# Fitting an antibody to a heavy metal transporter

The surface our antibody covers spans two helices, a loop and neighbouring strands of a heavy metal transporter from Anaerolineaceae, possibly a single domain of that protein. It mixes hydrophobic side chains with acidic ones.

Target sequence: METKTYSIPNIHCMHCIKRIQEAVLAIEGVDFAEADLVSLSLTVDFEAPASDQIIRQTLEGIGYPATV

Starting antibody Fv: VH: QVQLQESGPGLVKPSETLSLTCTVSGGSVSDYKYSWGWIRQPPGKGLEWIGSIDHSGSTKYNPSLKSRVTISVDTSKNQFSLKMNSMTAADTAVYYCARGKSPRLRSGTYYEVTQLDYWGQGTLVTVSS VL: QSALTQPPSVSGAPGQRVAISCTGSSADIGAGGLVHWYQQLPRTAPKLLIYGNFNRRSGVPDRFSGSQSGTSASLVITGLQPEDEADYFCQSWDDSLDAMVFGTGTKVTVL

Folding the sequences together gives this model.
Amino acid sequence: METKTYSIPNIHCMHCIKRIQEAVLAIEGVDFAEADLVSLSLTVDFEAPASDQIIRQTLEGIGYPATV
Amino acid sequence: QVQLQESGPGLVKPSETLSLTCTVSGGSVSDYKYSWGWIRQPPGKGLEWIGSIDHSGSTKYNPSLKSRVTISVDTSKNQFSLKMNSMTAADTAVYYCARGKSPRLRSGTYYEVTQLDYWGQGTLVTVSS
Amino acid sequence: QSALTQPPSVSGAPGQRVAISCTGSSADIGAGGLVHWYQQLPRTAPKLLIYGNFNRRSGVPDRFSGSQSGTSASLVITGLQPEDEADYFCQSWDDSLDAMVFGTGTKVTVL
């Protein structure tokens, strides 16, 4: 189990939060995902087959790319 | 690897109650990350969700079937079950059990993420006198 | 009970591209409901193919792709192969009904 926090500058509202969380939580191997409107971040707990690359690709695909 | 297997009678008389059981292996019905669902498919037709149950025993049902459906879980046998009352010929279908992803938030609240990643083989249930 | 609308059938020759539409409403796909896609080979159970609009399940070839826009979603198969001949169903969640909804199903025929 790995935990990572992603910076997502395109977060602007609670609708963004819902879209991001639902898309990332759908990824096989993701156990927990929570986005924050104040810090503009997403925290994810995951294990294989989920990976950092898959999470980043998902975020990019829904229009909320992570920076670091 | 999670496997699901339906069991129960293939023939039910009109007005009687259907009772099906799904046995889970390679996983646990108590796992908070998943929900356990029943889906049916009339011959040559599409898929219809019947309902689902999660680790806590909380259920959701198709509104059109809710009045005659009960889904339950037996953690000691690692099984979940479907009872459907008042069967008619229109209920003739292949019945599938399936596992759904049921992710959580930090507060313990769940989002309705509903992809069905593992399915049983299905069992044909015919309603005939 | 509402269903997501799909074309009844699409066809293509080997190597061609086919697209399957999945049309929903403001209560499901339009409300942000994720779209999942299932392949059902003859006389078998459905199998999850694409989840969360566009994520391929492990082992699914990259010639399968999904997308979503507005109240609709699409499954595209490029480089069509004989083994792709199957029924395909989309699925989402209807927030107003608090219920899972499936598409009407599309038969893909490989010519």

Nobody measured binding here: every structure and outcome is a computed prediction. HC and LC mark the antibody's heavy and light chains, and residues without either label belong to the target. Numbering is sequential along each chain. Every round alters the best design so far, called the reference, and its changes are carried forward only if the variant takes that place.

## The heavy-chain loop and its light-chain neighbours

Round 1. HC Arg106, in CDR-H3, lies against Phe32 and Glu34 and forms a salt bridge with the latter. What does HC R106V do?

Result: Predicted affinity falls. The variant cannot be placed reliably on the target, plausibly because valine has neither the reach nor the charge for this acidic strand.

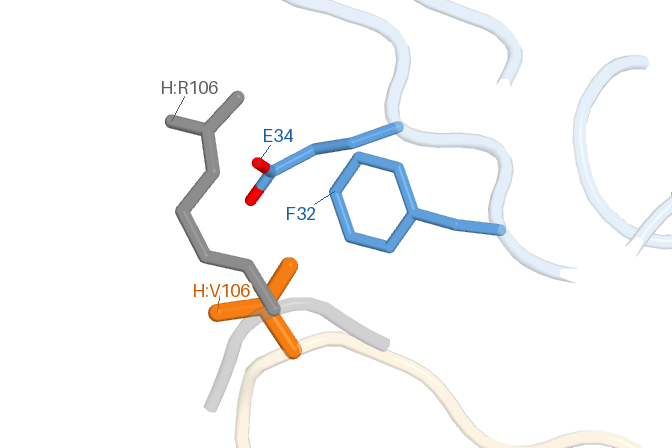
HC R106V beside Phe32 and Glu34, with the old side chain gray, the new one orange and target residues blue. These views use one predicted model apiece and draw its polar contacts as dashes; some don't hold up in repeat predictions, and the text doesn't count them.

Round 2. HC Leu105 grazes Gln21 and the strand from Phe32 to Glu34. LC Tyr51, a framework residue, rests on Ala26 and Ile27 and hydrogen-bonds to the Glu28 backbone. How do HC L105I and LC Y51W fare?

Result: The pair is expected to hurt. No dependable binding geometry emerges. Tryptophan may be too bulky here, though the isoleucine could share the blame.

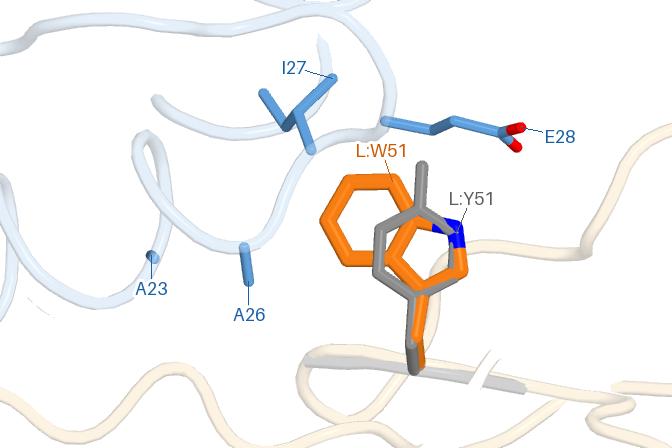
LC Y51W, overlaid on the reference pose, near Ala26, Ile27 and Glu28.

Round 3. HC Arg104 leans on Phe32, HC Tyr111 touches Glu22 and hydrogen-bonds to Gln21, and HC Gln115 bonds to the Ala26 backbone. What follows from HC R104N, Y111F and Q115F?

Result: The modelled interface deteriorates, leaving the antibody's position uncertain. Neither phenylalanine can make its predecessor's hydrogen bond, which may contribute.

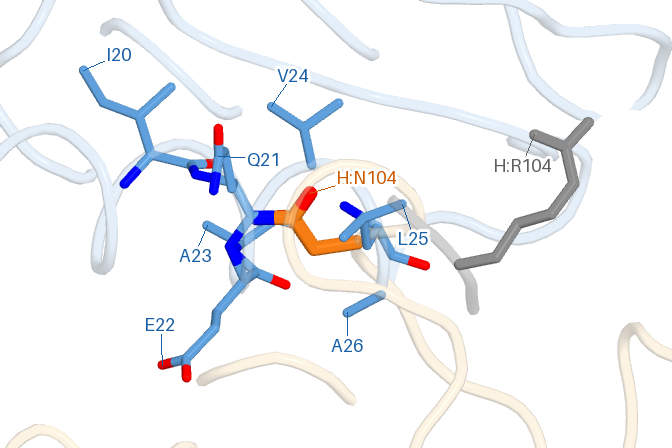
HC R104N, superimposed on the reference pose, with the target stretch from Ile20 to Ala26.

Round 4. LC Ser58 brushes Glu28, whose backbone LC Tyr51 holds, while HC Leu105 has only its glancing contacts. What if we combine HC L105N with LC Y51H and S58K?

Result: Predicted affinity drops, and no trustworthy complex forms. Perhaps the shorter histidine misses the backbone bond, but the three effects cannot be separated.

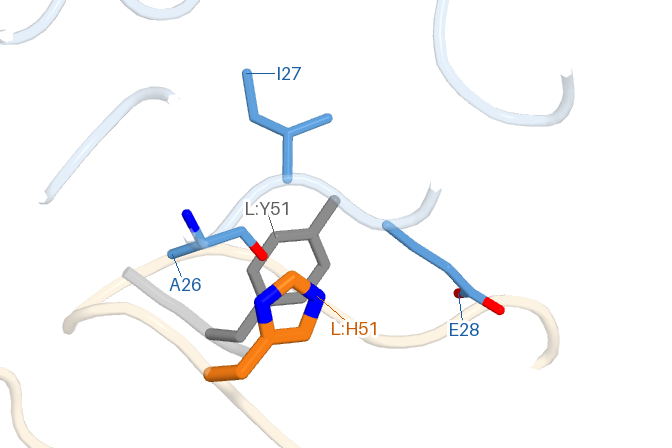
LC Y51H beside Ala26, Ile27 and Glu28.

Round 5. HC Arg104 meets Phe32, HC Tyr111 meets Gln21 and Glu22, and LC Gly52 has no lasting contact. Where do HC R104K, HC Y111V and LC G52Y take us?

Result: These changes are expected to hurt. With the placement unresolved, contacts offer no explanation, although a ring in place of glycine could crowd CDR-L2.

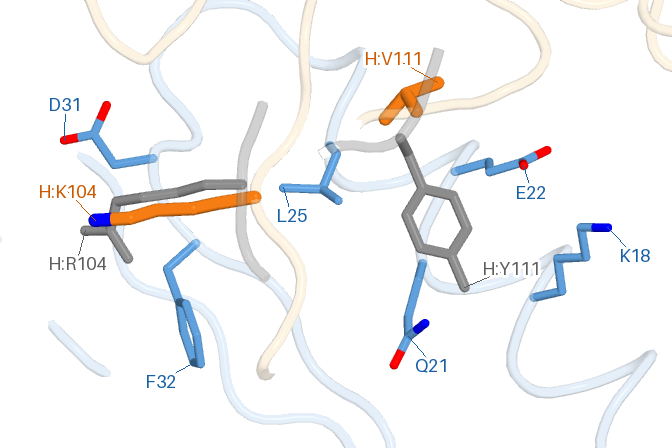
HC Y111V and R104K with Gln21, Glu22, Leu25 and Phe32.

## CDR-L2 and the helix around Thr58

Round 6. LC Asn55 hydrogen-bonds to Thr58. Does adding a negative charge with LC N55D matter?

Result: Predicted affinity holds about level, and the reference stays. Aspartate keeps the bond, presumably because it is similar in size and can also accept a hydrogen bond from threonine.

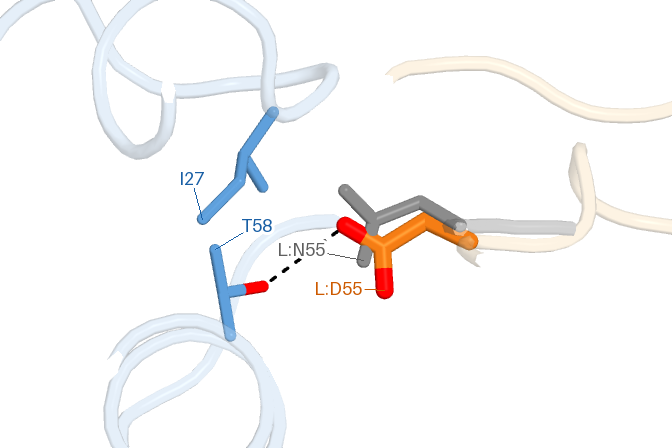
LC N55D near Ile27 and Thr58.

Round 7. LC Phe54 covers Thr58, Gly61 and Ile62, LC Gly32 skims Glu22, and HC Tyr111 engages Gln21 and Glu22. What about HC Y111N with LC G32T and F54Y?

Result: The modelled interface worsens, with no settled arrangement. Losing one ring's packing or burying a new hydroxyl on the other might be responsible.

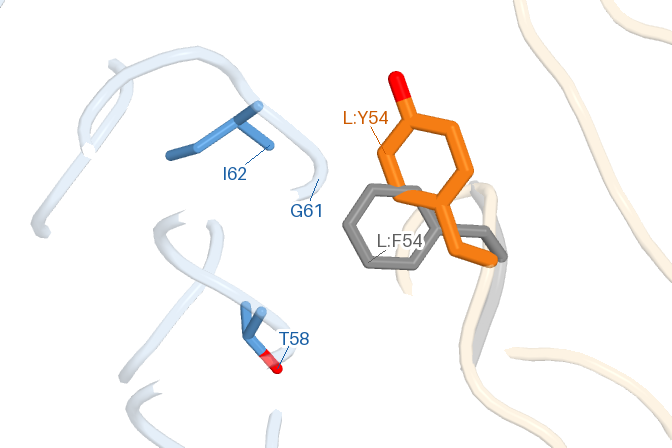
LC F54Y, laid over the reference pose, beside Thr58, Gly61 and Ile62.

## The strand from Asp31 to Glu34

Round 8. HC Lys33 just reaches Asp31 and Glu47, HC Ser56 makes no regular contact, and HC Arg104 lies on Phe32. How do HC K33R, S56R and R104V add up?

Result: Predicted affinity rises, and this becomes the reference. HC Arg33 presses against Asp31 in a salt bridge, a likely contributor, since HC Arg56 stays unengaged and HC Val104 only grazes Leu25 and Phe32. Elsewhere, LC Tyr51 gains packing against Glu28. There are apparent costs too: HC Tyr32 loses its bond to Asp31, HC Arg106 its packing against Glu34, and HC Glu112 approaches the like-charged Glu22.

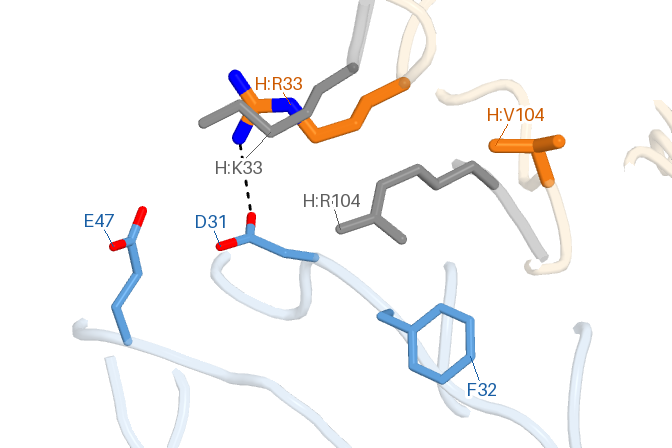
HC R104V and K33R with Asp31, Phe32 and Glu47.

Round 9. HC Arg106 still rests on Phe32, and LC Asp95 lightly touches Lys18. What happens with HC R106Y and LC D95K?

Result: Together they are expected to hurt, and the binding mode becomes unclear. Charge may explain it, as one change removes a cation near the acidic strand and the other puts one near Lys18.

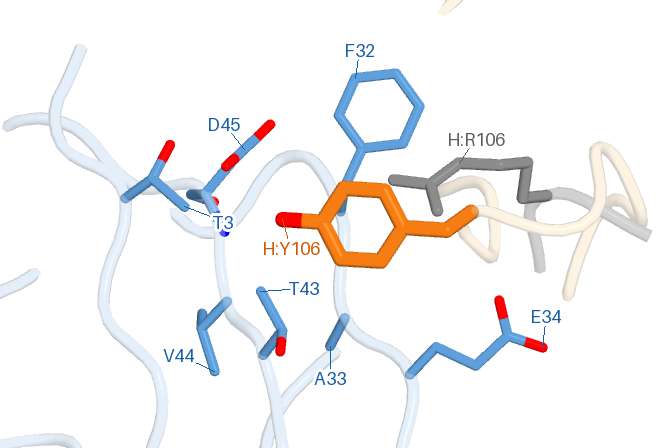
HC R106Y among Phe32, Glu34, Thr43 and Asp45.

## The two helices and their borders

Round 10. LC Tyr51 spans Ala26 to Glu28, keeping its backbone bond, while LC Phe54 covers Gln57, Thr58 and Gly61. What if LC Y51F and F54Y move a hydroxyl from one ring to the other?

Result: Predicted affinity falls sharply. No reliable pose is found. The swap probably deletes a useful hydrogen bond while adding a polar group to a packed surface, but neither change is tested alone.

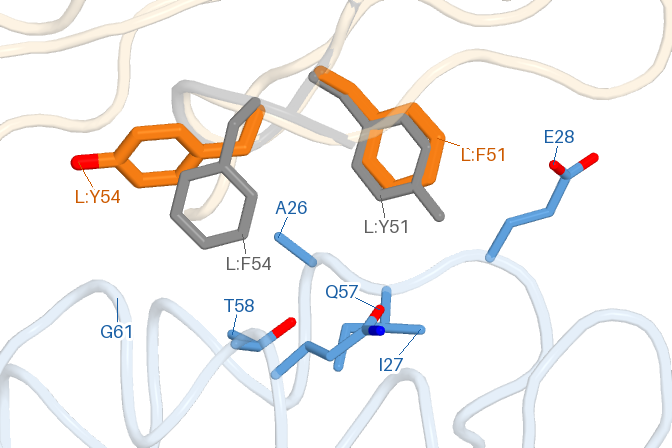
LC F54Y and Y51F, overlaid on the reference pose, with Ala26, Glu28, Thr58 and Gly61.

Round 11. HC Pro103 sits on Leu25, HC Val113 now lacks a stable contact, and LC Asn55 only brushes Ile54 and Thr58. What do HC P103G, HC V113I and LC N55H bring?

Result: The modelled interface improves, and all three are kept. HC Gly103 scarcely reaches Leu25, but HC Ile113 settles against Glu22, Leu25 and Ala26, and LC His55 hydrogen-bonds to Thr58. Those gains seem to outweigh the lost proline contact.

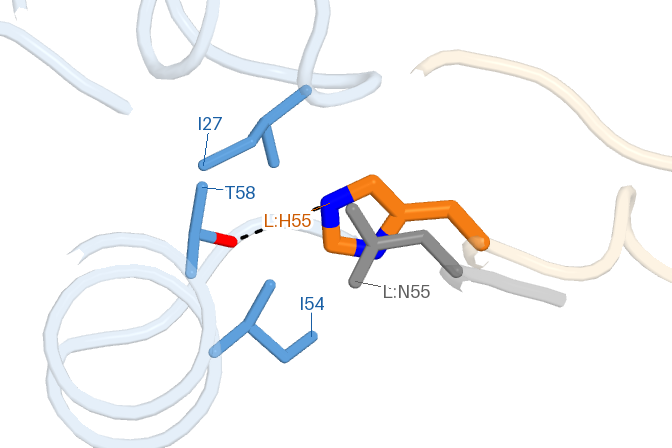
LC N55H with Ile27, Ile54 and Thr58.

Round 12. HC Val104 makes faint contact with Leu25 and with Asp31 to Ala33. What does HC V104R, a return to the starting residue, do?

Result: The change is expected to help and joins the reference. Arginine again lies against Phe32, probably because its long side chain reaches where valine's cannot. This suggests that round 8 succeeded despite its valine.

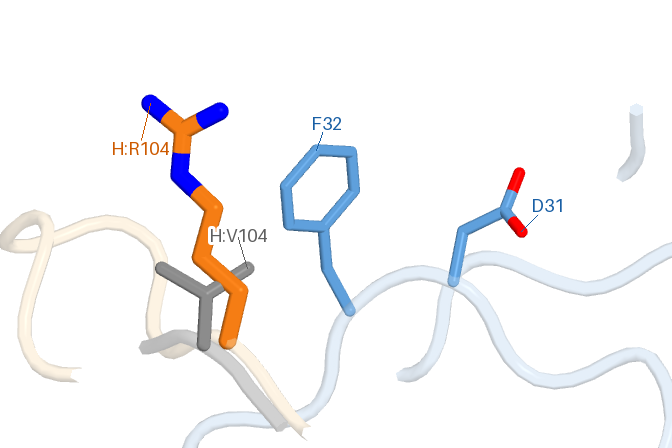
HC V104R beside Asp31 and Phe32.

Round 13. HC Ser102 has no consistent partner on the target, and HC Tyr111 leans on Glu22. How do HC S102L and Y111I fare?

Result: Predicted affinity climbs, so both are carried forward. HC Ile111 keeps the Glu22 contact and HC Leu102 gains none, so the contacts do not explain the improvement.

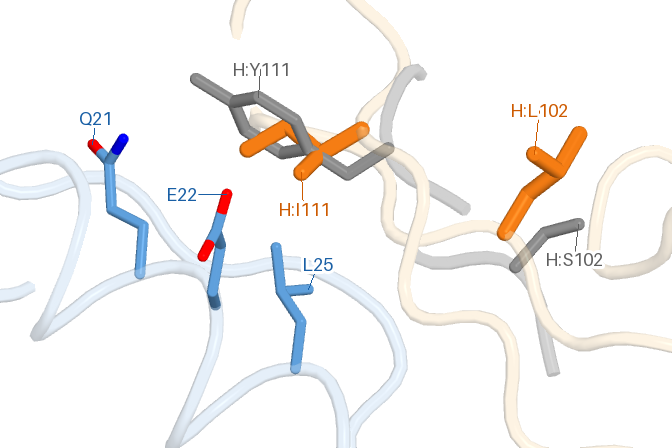
HC Y111I and S102L with Gln21, Glu22 and Leu25.

Round 14. HC Lys101 hydrogen-bonds to the Leu25 backbone, LC Tyr51 rests on Ala26, and LC His55 bonds to Thr58. What comes of HC K101I with LC Y51R and H55Y?

Result: The modelled interface deteriorates severely, and the antibody finds no definite position. Isoleucine cannot make lysine's hydrogen bond, and disturbing both light-chain contacts at once may compound the loss.

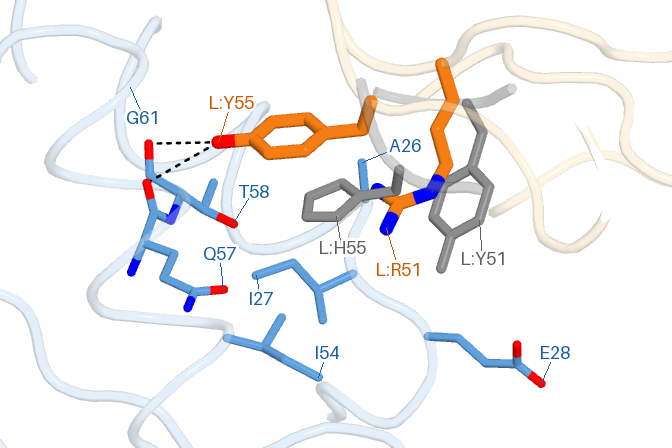
LC H55Y and Y51R with Ala26, Glu28, Ile54 and Thr58.

Round 15. HC Gln115 bonds to the Ala26 backbone, while LC Gly33 makes no persistent contact. What is the effect of HC Q115R and LC G33K?

Result: Predicted affinity rises, giving a new reference. HC Arg115 preserves the backbone bond and LC Lys33 forms a salt bridge with Glu22, although HC Lys101 loses its bond to Leu25. Added positive charge plausibly suits this acidic patch.

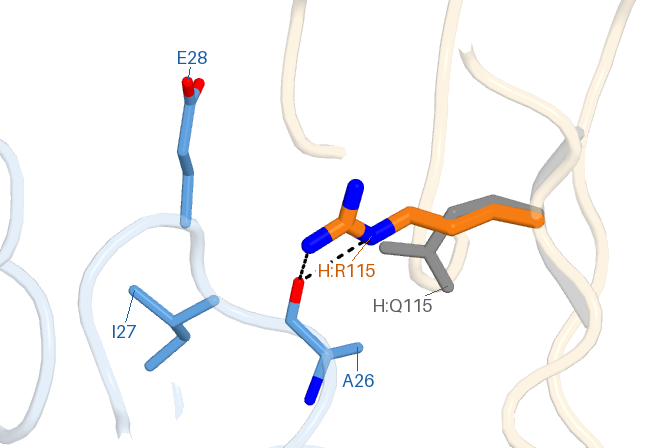
HC Q115R beside Ala26, Ile27 and Glu28.

## The heavy-chain rim

Round 16. Neither HC His55, in CDR-H2, nor HC Tyr110 steadily touches the target. What do HC H55Y and Y110P do?

Result: Predicted affinity is essentially unchanged, and the reference stands. Neither new residue engages the target. HC Arg106 gains packing against Phe32 and Ala33 while HC Tyr32 loses a bond to Asp31, shifts that may cancel.

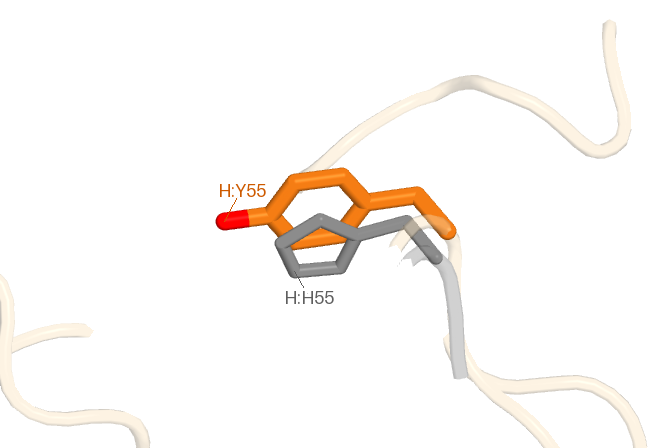
HC H55Y, with no target residue near enough to draw.

## The whole interface

The best design is the one from round 15, predicted to be far better than the start. It carries HC K33R, S56R, S102L, P103G, Y111I, V113I and Q115R, plus LC G33K and N55H.

Final sequence: VH: QVQLQESGPGLVKPSETLSLTCTVSGGSVSDYRYSWGWIRQPPGKGLEWIGSIDHRGSTKYNPSLKSRVTISVDTSKNQFSLKMNSMTAADTAVYYCARGKLGRLRSGTYIEITRLDYWGQGTLVTVSS VL: QSALTQPPSVSGAPGQRVAISCTGSSADIGAGKLVHWYQQLPRTAPKLLIYGNFHRRSGVPDRFSGSQSGTSASLVITGLQPEDEADYFCQSWDDSLDAMVFGTGTKVTVL

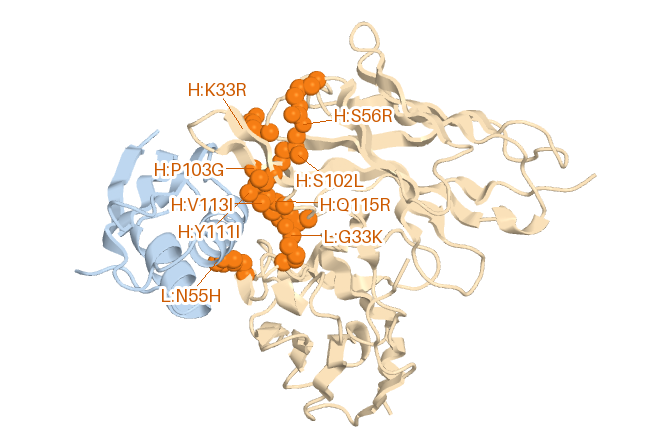
The final complex, with the target pale blue, the antibody pale orange and side chains that differ from the start as orange spheres.

So what does this target want? Along the helix from Gln21 to Ala26, the predictions favor aliphatic packing from HC Leu105, HC Ile111, HC Ile113 and LC Leu34. Cations border that patch, with LC Lys33 pairing with Glu22 and HC Arg115 bonding to the Ala26 backbone.

On the strands they favor long, positive side chains: HC Arg104 against Phe32, and HC Arg106 across Glu34 and Thr43 to a salt bridge with Asp45. HC Tyr32 adds a hydrogen bond to Asp31. In the light chain they favor keeping LC Tyr51 on Ala26 and LC Phe54 on Thr58 and Gly61, with a hydrogen-bond partner for Thr58 such as LC His55.

The clearest thing to avoid is valine in place of arginine at HC 104 or 106, since single changes isolate both effects. Replacing LC Tyr51 or LC Phe54 also looks risky: every such variant loses predicted affinity, though always in company with other changes.